# Nanobody side chains at the surface of a bacterial ABM domain-containing protein

The target is a bacterial ABM domain-containing protein: MKKIFHLQVENKNSDRLVDAIKHEIRKYIKRERAKKTPEGFHFWEFECRFGETSENAEAVHQADLSEEIDKAHSAKWSECYVEIIAVPAKKPATPAKVVEEKK

The starting nanobody, numbered sequentially along its chain: QVQLVESGGGLVQAGGSLRLSCAASGSTSDFILFGWYRQAPGKQRDFLAVISYGGRTNYADSVKGRFTISRDNAKNTAYLQMNSLKVEDTAVYYCAAVTEDDPTTFYWGQGTQVTVSS

A model of the two together, with the target as the first chain:
């Protein structure tokens, strides 16, 4: 996935736009994780970038995407760039820093 | 269309170092994975190392700490730095790659010979 999302749309609730973006991302990751891996690889790892534009996007952990979108929403961004590349891996993805949050 | 060209193989004394290169071309999508493998005569092709587009690495235990995989995304090129070489490292070394648009297909180079003498 390499996509620009609009965080502000005339006559639309911005909180609902954010929820829709997060849902689309979760569905995409679930679908990609269910695909058959190539020989010698048993896992999918998701390499993510996030920013205002594709040019200034920075690497983020998959588990942090929801928080980065919330930050962009709070900062009144008009749009954001989300990049998610599914990569075959020999080991399970490294877990994010363990933090209990209500999301 | 996808082509992988290995270089940097040769003869080296035990304890020495060698750096392999793999230049990839012919894909309209990104090379999301590069790997290095080797095959000694009469043996199966052994996994050595992989590197993702984002730079995450995985190594076989037999080479961990001696070999380092790296890549230059702008050049579509992967590297294998081999240090503290041993006679048992003697093999043909193969580059492998995976493209974003077909992540189940491995592309292979023709291989480069590495010979470690005592």
């Amino acid at each position: 996935m390499k996509k620009i999302f609009h965080l502000q749309v005339e006559n639309k609730n911005s909180d609902r736009l954010v929820d829709a973006i997060k849902h689309e991302i979760r569905k995409y990751i679930k679908r990609e994780r269910a695909k058959k891996t190539p020989e010698g690889f048993h896992f999918w790892e998701f390499e993510c970038r996030f920013g205002e534009t594709s040019e200034n996007a920075e690497a983020v952990h998959q588990a942090d995407l929801s928080e980065e979108i919330d930050k962009a929403h709070s900062a009144k961004w008009s749009e954001c760039y989300v990049e998610i590349i599914a990569v075959p891996a020999k080991k399970p993805a490294t877990p994010a820093k363990v933090v209990e949050e209500k999301k | 269309q996808v082509q992988l060209v290995e270089s940097g193989g040769g003869l080296v004394q035990a304890g020495g170092s060698l750096r392999l290169s793999c230049a990839a071309s012919g894909s309209t999508s990104d090379f999301i994975l590069f790997g290095w493998y080797r095959q000694a005569p009469g043996k199966q092709r052994d996994f050595l190392a992989v590197i993702s587009y984002g730079g995450r690495t995985n190594y076989a235990d037999s080479v961990k700490g001696r070999f380092t995989i790296s890549r230059d995304n702008a050049k579509n090129t992967a590297y294998l730095q081999m240090n503290s070489l041993k006679v048992e490292d003697t093999a043909v070394y193969y580059c492998a790659a995976v493209t974003e648009d077909d992540p189940t297909t491995f592309y292979w180079g023709q291989g480069t010979q590495v010979t470690v003498s005592s």

All structures and outcomes here are a structural model's predictions, and none has been checked by experiment.

## Near the target's Glu47 and Lys2

Round 1 tries S52Y/T104I, which ranks far worse than the starting design, our first baseline. The binder's Ser52, in CDR2, hydrogen-bonds to the target's Glu47, while its Thr104, in CDR3, only grazes the target's Lys36 and Pro38. The variant has no reliable pose. A tyrosine ring may be too bulky for the serine's place, but the two swaps cannot be separated.

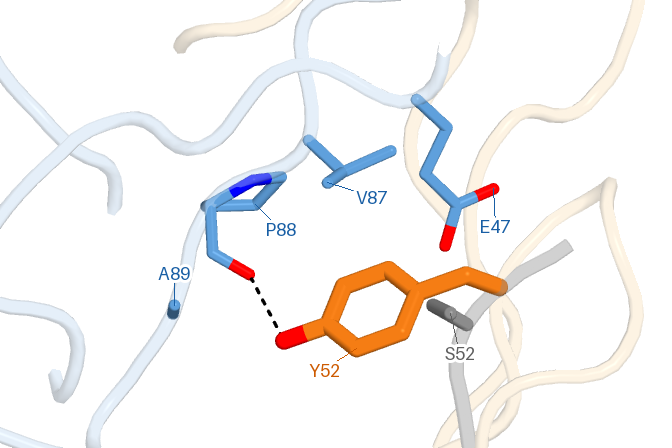
S52Y beside the target's Glu47, Val87, Pro88 and Ala89, with the old side chain gray, the new one orange and target residues blue. Each close-up shows one of several predicted models, with close polar atoms joined by dashes; only those that persist from model to model count as bonds in the text.

Round 2 makes one swap in CDR1, D30I, for a predicted gain. Asp30 forms a salt bridge with the target's Lys2, whereas Ile30 rests against the target's Ile85. The binder's Glu100 also lets go of Lys2, but its Ile32, Ser52 and Thr104 gain packing on the target's Pro88, Val87 and Lys36, respectively. Nonpolar contact seems to be worth more here than exposed charge pairs, which compete with water. D30I enters the baseline.

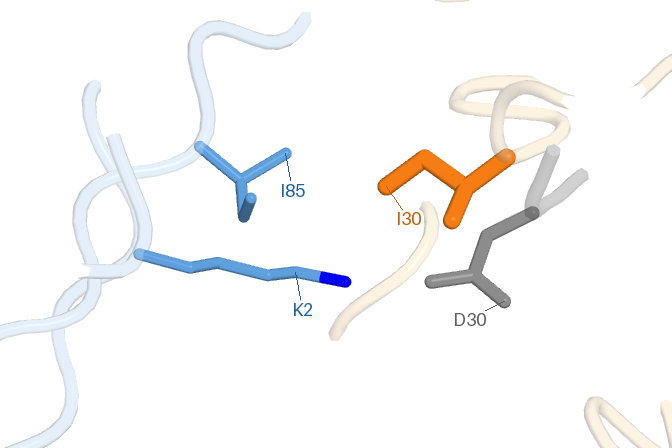
D30I with the target's Lys2 and Ile85.

## Position 53 and the surrounding loops

In round 3, Y53K/P103I is strongly disfavored by the calculation. The binder's Tyr53 lies loosely by the target's Glu47, Ile85 and Val87, and its Pro103 sits against the target's Trp44. Proline stacks well on aromatic rings and stiffens a loop, so losing it could be costly. With no dependable pose for the variant, though, either swap could be responsible.

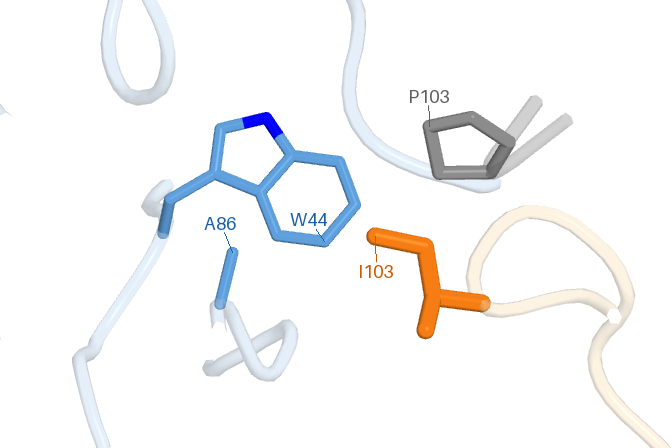
P103I with the target's Trp44 and Ala86.

I30Q/Y53F, in round 4, ranks far worse. Glutamine puts a polar amide where the binder's Ile30 meets the target's Ile85, and phenylalanine removes the hydroxyl of the binder's Tyr53. The model cannot place this variant with confidence, so how much each change matters stays open.

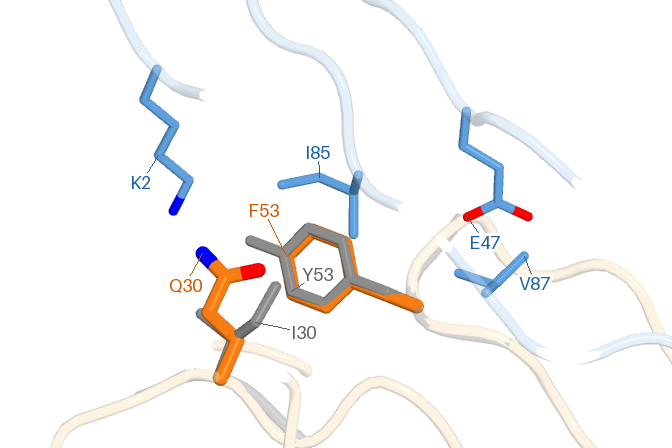
Y53F and I30Q, laid onto the earlier design's pose, with the target's Lys2, Glu47, Ile85 and Val87.

Round 5 pairs Y53R/T104I, and the result is a predicted loss. Where tyrosine makes only light contact, Arg53 forms a salt bridge with the target's Glu83, but it also approaches the like-charged Arg49 of the target. Position 104 moves from the target's Lys36 to Pro38. The binder's Glu100 regains the target's Lys2 and meets Ile85, while the packing that positions 30, 32 and 52 acquired in round 2 disappears. That lost packing and the repulsion plausibly outweigh the new charge pairs.

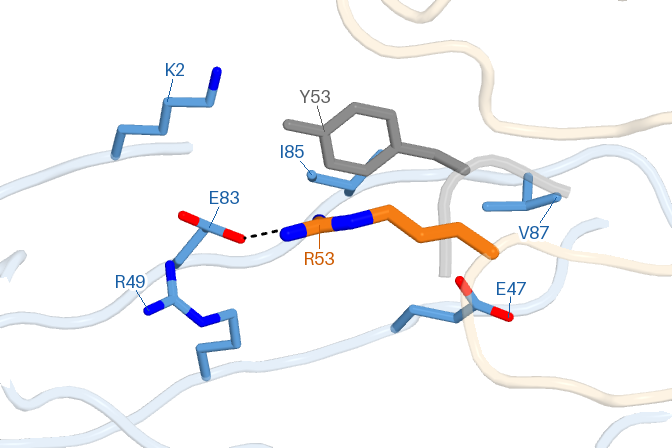
Y53R with the target's Lys2, Glu47, Arg49, Glu83, Ile85 and Val87.

Round 6 tests Y53R/F106Y and brings a large predicted loss. The binder's Phe106 lies against the target's Pro38, Glu39 and Phe41, where an added hydroxyl might be hard to accommodate. No convincing pose emerges to test that idea, and Arg53 may contribute too.

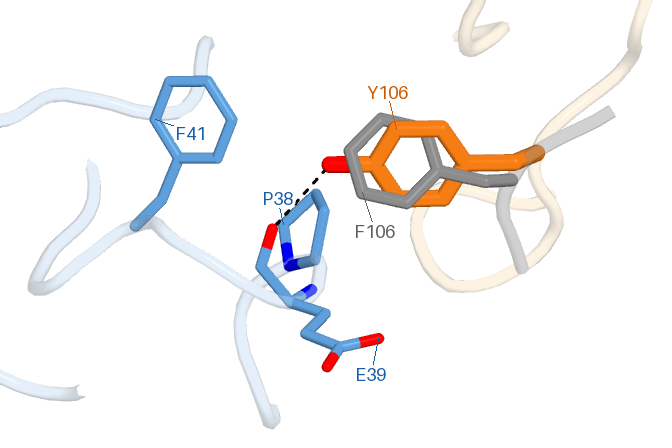
F106Y with the target's Pro38, Glu39 and Phe41.

Round 7 combines I32P/G54E/R56K/T104I, which ranks far worse. In the baseline, the binder's Gly54 makes a backbone hydrogen bond to the target's Glu47, and its Arg56 pairs with the target's Glu45. Its Ile32 and Thr104 touch the target's Pro88 and Lys36. Glu54 would bring a negative charge close to Glu47, and lysine offers fewer hydrogen-bonding options than arginine. Both are only suspects, since the variant has no trustworthy pose.

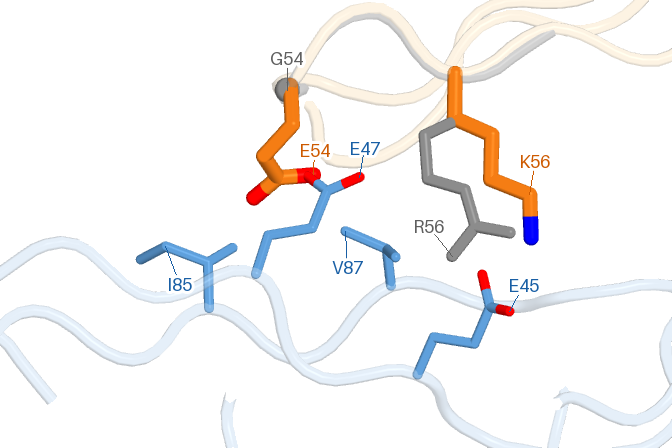
R56K and G54E, laid onto the earlier design's pose, with the target's Glu45, Glu47, Ile85 and Val87.

## The target's Lys36–Phe41 loop and the CDR2 edge

F34Y/T104S is round 8, and it is favored by the calculation. The binder's position 34 has no steady target contact as either residue, and Ser104 leans on the target's Lys36 just as threonine does. What is new is that the binder's Val98 reaches the target's Pro38. The loops may settle a little differently, but the contacts do not reveal which swap helps. Both are carried forward.

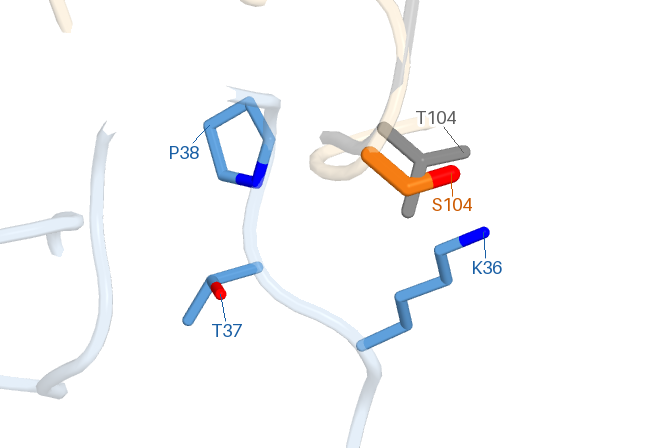
T104S with the target's Lys36, Thr37 and Pro38.

With S52R/R56H, round 9 ranks far worse. The binder's Ser52 bonds to the target's Glu47 and touches Val87, a spot that may be too tight for arginine. Histidine, shorter and mostly neutral, is unlikely to preserve the salt bridge from the binder's Arg56 to the target's Glu45. These are chemical inferences, as the model finds no reliable pose.

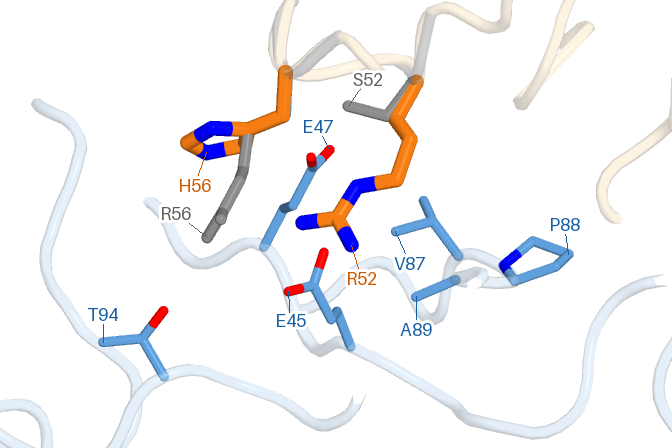
S52R and R56H, laid onto the earlier design's pose, with the target's Glu45, Glu47, Val87, Pro88, Ala89 and Thr94.

Round 10, I32L/L33I/S52A/F106L, ranks about level with the baseline, which stays. Leu32 keeps the target's Pro88 but not Val87, and Ile33 retains leucine's contacts with the target's Phe41 and Pro88. Ala52 cannot hydrogen-bond to the target's Glu47, and Leu106 only brushes the patch that phenylalanine covers. The binder's Val98 picks up the target's Pro88, while its Ser104 leaves Lys36. Evidently the Ser52 hydrogen bond can be spared, at least in this combination.

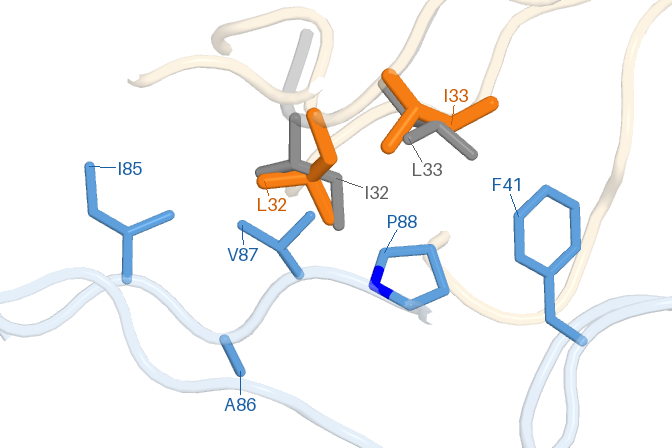
I32L and L33I with the target's Phe41, Ile85, Ala86, Val87 and Pro88.

The calculation strongly disfavors V50T/S104P in round 11. The binder's Val50 packs against the target's Phe41, but the similarly shaped, more polar Thr50 holds no steady contact. Pro104 trades the target's Lys36 for Pro38 and Trp44, and the pose shifts. The binder's Val98 and Pro103 lose those same two partners, while its Asp102 meets the target's Lys35. A weakened nonpolar patch, a reshaped CDR3 or both could account for the loss.

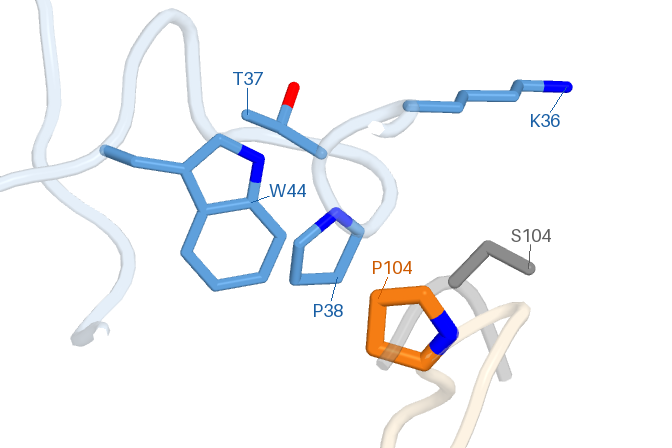
S104P with the target's Lys36, Thr37, Pro38 and Trp44.

## CDR1 and CDR2 along the target's strands

Round 12 introduces I32P/G54L, which ranks better. Leu54 keeps glycine's backbone hydrogen bond to the target's Glu47 and adds packing against Glu47 and Arg49, whose side chains have nonpolar stems. Position 32 shifts from the target's Val87 and Pro88 to Ile85 and Val87. The binder's Tyr53 now hydrogen-bonds to the target's Glu83 and, through its backbone, to Glu47, and its Ile30 meets the target's Lys2.

This closer fit along the strands seems to outweigh the packing lost by the binder's Ser52, Val98 and Ser104. Both swaps join the baseline. I32P also appears in round 7, so a swap in a losing set need not be harmful in other company.

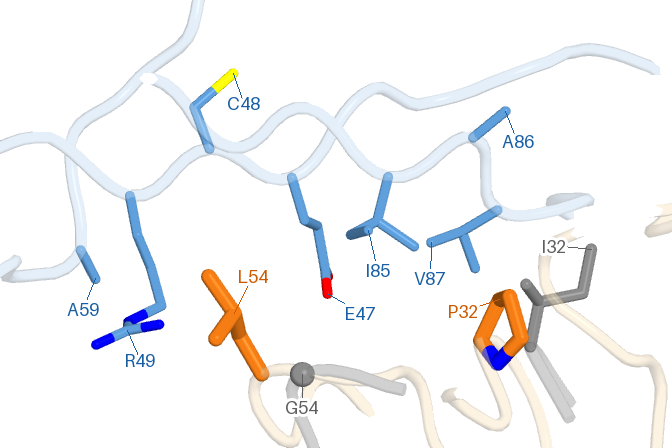
I32P and G54L with the target's Glu47, Cys48, Arg49, Ala59, Ile85, Ala86 and Val87.

For round 13 the swaps are I30T/S52T/Y53M/L54I, and the predicted loss is large. Thr52 keeps the hydrogen bond to the target's Glu47 and adds packing, but its neighbors give up more. Met53 retains the target's Ile85 while losing tyrosine's bonds to Glu47 and Glu83, and Ile54 no longer reaches the target's Arg49. The binder's Thr30 scarcely meets the target's Lys2, and its Pro32 slips off Val87. The cost is probably shared among several swaps.

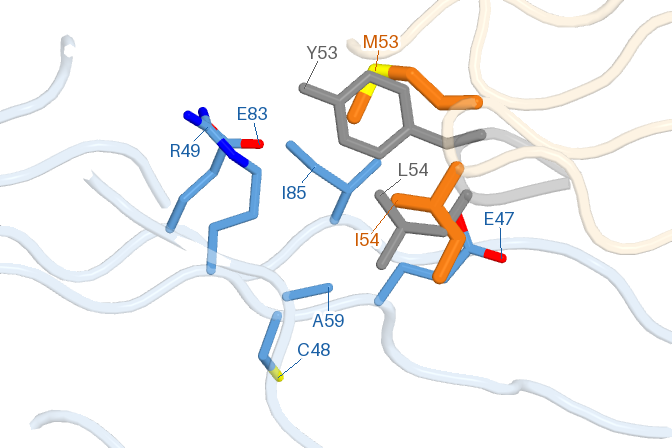
Y53M and L54I with the target's Glu47, Cys48, Arg49, Ala59, Glu83 and Ile85.

Round 14 tries P32I/L54M and ranks worse. Met54 keeps leucine's contacts and adds the target's Cys48, while Ile32 holds the target's Ile85 and trades Val87 for Pro88. The binder's Ser52 and Ser104 recover their packing. However, its Tyr53 exchanges the bonds to the target's Glu47 and Glu83 for one to Lys2, and its Ile30 loses Lys2. Pro32 and Leu54 together may hold Tyr53 in a more useful position.

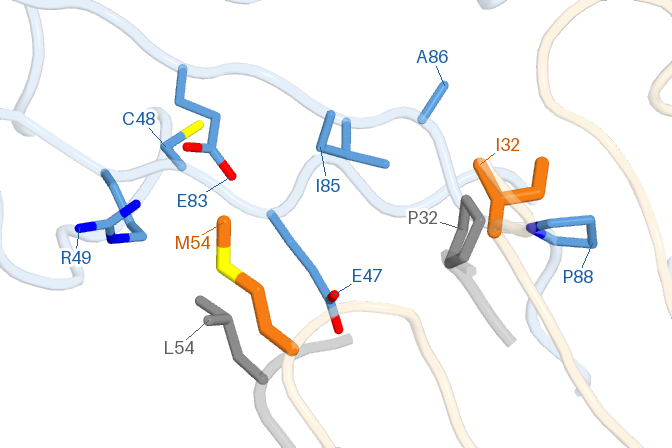
L54M and P32I with the target's Glu47, Cys48, Arg49, Glu83, Ile85, Ala86 and Pro88.

## Around the target's N terminus and Lys90

Round 15, N58E/T99I/E100Y/F106L, yields a predicted gain. The binder's Glu100, which in this baseline pairs with the target's Lys2 and touches Ile85, becomes a tyrosine that packs on both and hydrogen-bonds to the backbone of the target's Met1. Glu58 reaches farther than asparagine, bonding to the backbone of the target's Lys90 and lying against Lys90 and Lys91.

The binder's Leu106 keeps the target's Phe41 but not Pro38, its Leu54 gains the target's Ala59, and position 99 stays clear of the target. Tyr100 and Glu58 are the likeliest contributors, though neither is tested alone. All four swaps are kept.

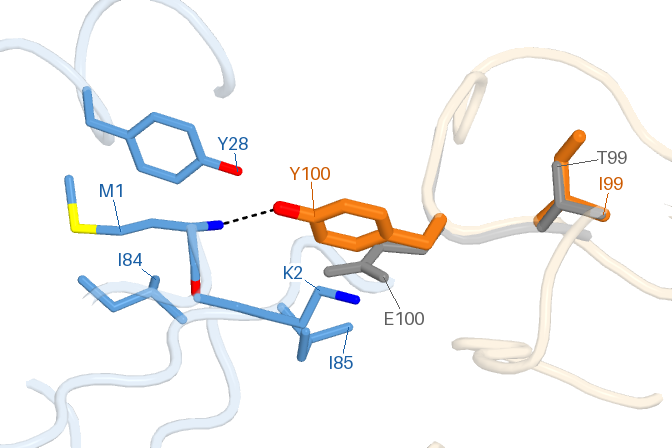
E100Y and T99I with the target's Met1, Lys2, Tyr28, Ile84 and Ile85.

In round 16, L33F/S52A/Y100R/S104A is heavily disfavored by the calculation. Phe33 keeps leucine's partners, the target's Phe41 and Pro88. Arg100, however, loses the target's Met1 and Lys2 and only skims Ile85, perhaps because its charge suits the lysine poorly. Ala52 drops the hydrogen bond to the target's Glu47, Ala104 replaces serine's bond to the target's Lys36 backbone with simple packing, and the binder's Glu58 leaves Lys91. Since round 10 tolerates Ala52, that swap alone is an unlikely explanation.

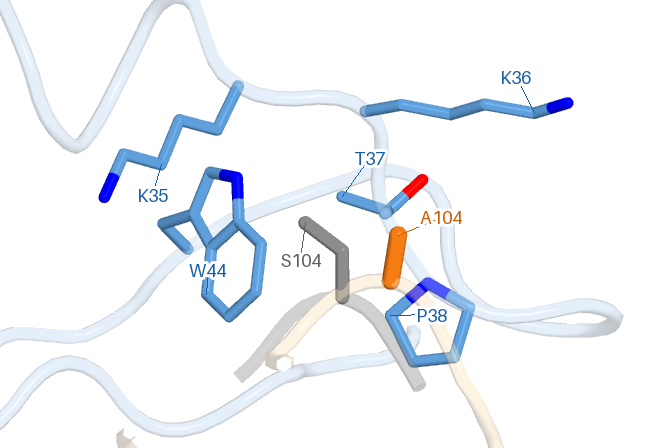
S104A with the target's Lys35, Lys36, Thr37, Pro38 and Trp44.

## The complete interface

The best design comes from round 15 and carries D30I/I32P/F34Y/G54L/N58E/T99I/E100Y/T104S/F106L. It ranks far better than the start, and its predicted interface is confident.

Its sequence is: QVQLVESGGGLVQAGGSLRLSCAASGSTSIFPLYGWYRQAPGKQRDFLAVISYLGRTEYADSVKGRFTISRDNAKNTAYLQMNSLKVEDTAVYYCAAVIYDDPSTLYWGQGTQVTVSS

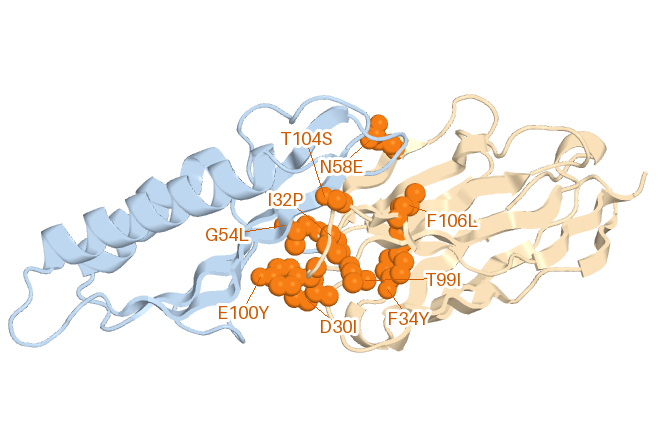
The whole final complex, with the target pale blue, the binder pale orange and the side chains that differ from the start as orange spheres.

The predictions favor a binder that covers the target's exposed nonpolar surface. The binder's Ile30, Pro32 and Tyr100 gather around the target's Lys2, Ile85 and Val87. Its Leu33, Val50 and Leu106 meet the target's Phe41, while Val98 rests on Pro88 and Pro103 on Trp44. Similar nonpolar side chains appear acceptable at positions 33 and 106.

In CDR2, they favor a small residue at 52 and tyrosine at 53, where every variant with a replacement ranks lower. Leucine suits 54, lying along the target's Glu47 and Arg49, and arginine suits 56, opposite the target's Glu45. At the edges, the binder's Glu58, Tyr100 and Ser104 hydrogen-bond to the target's backbone, and its framework Phe47 supports the target's Lys90.

The calculation leans against bulk at binder position 52, positive charge at 53 or 100, polar residues at 30 or 50, and isoleucine or proline at 104. Most of these warnings come from combined swaps, so they are tendencies. Near the target's Lys2, the predictions favor close packing over salt bridges.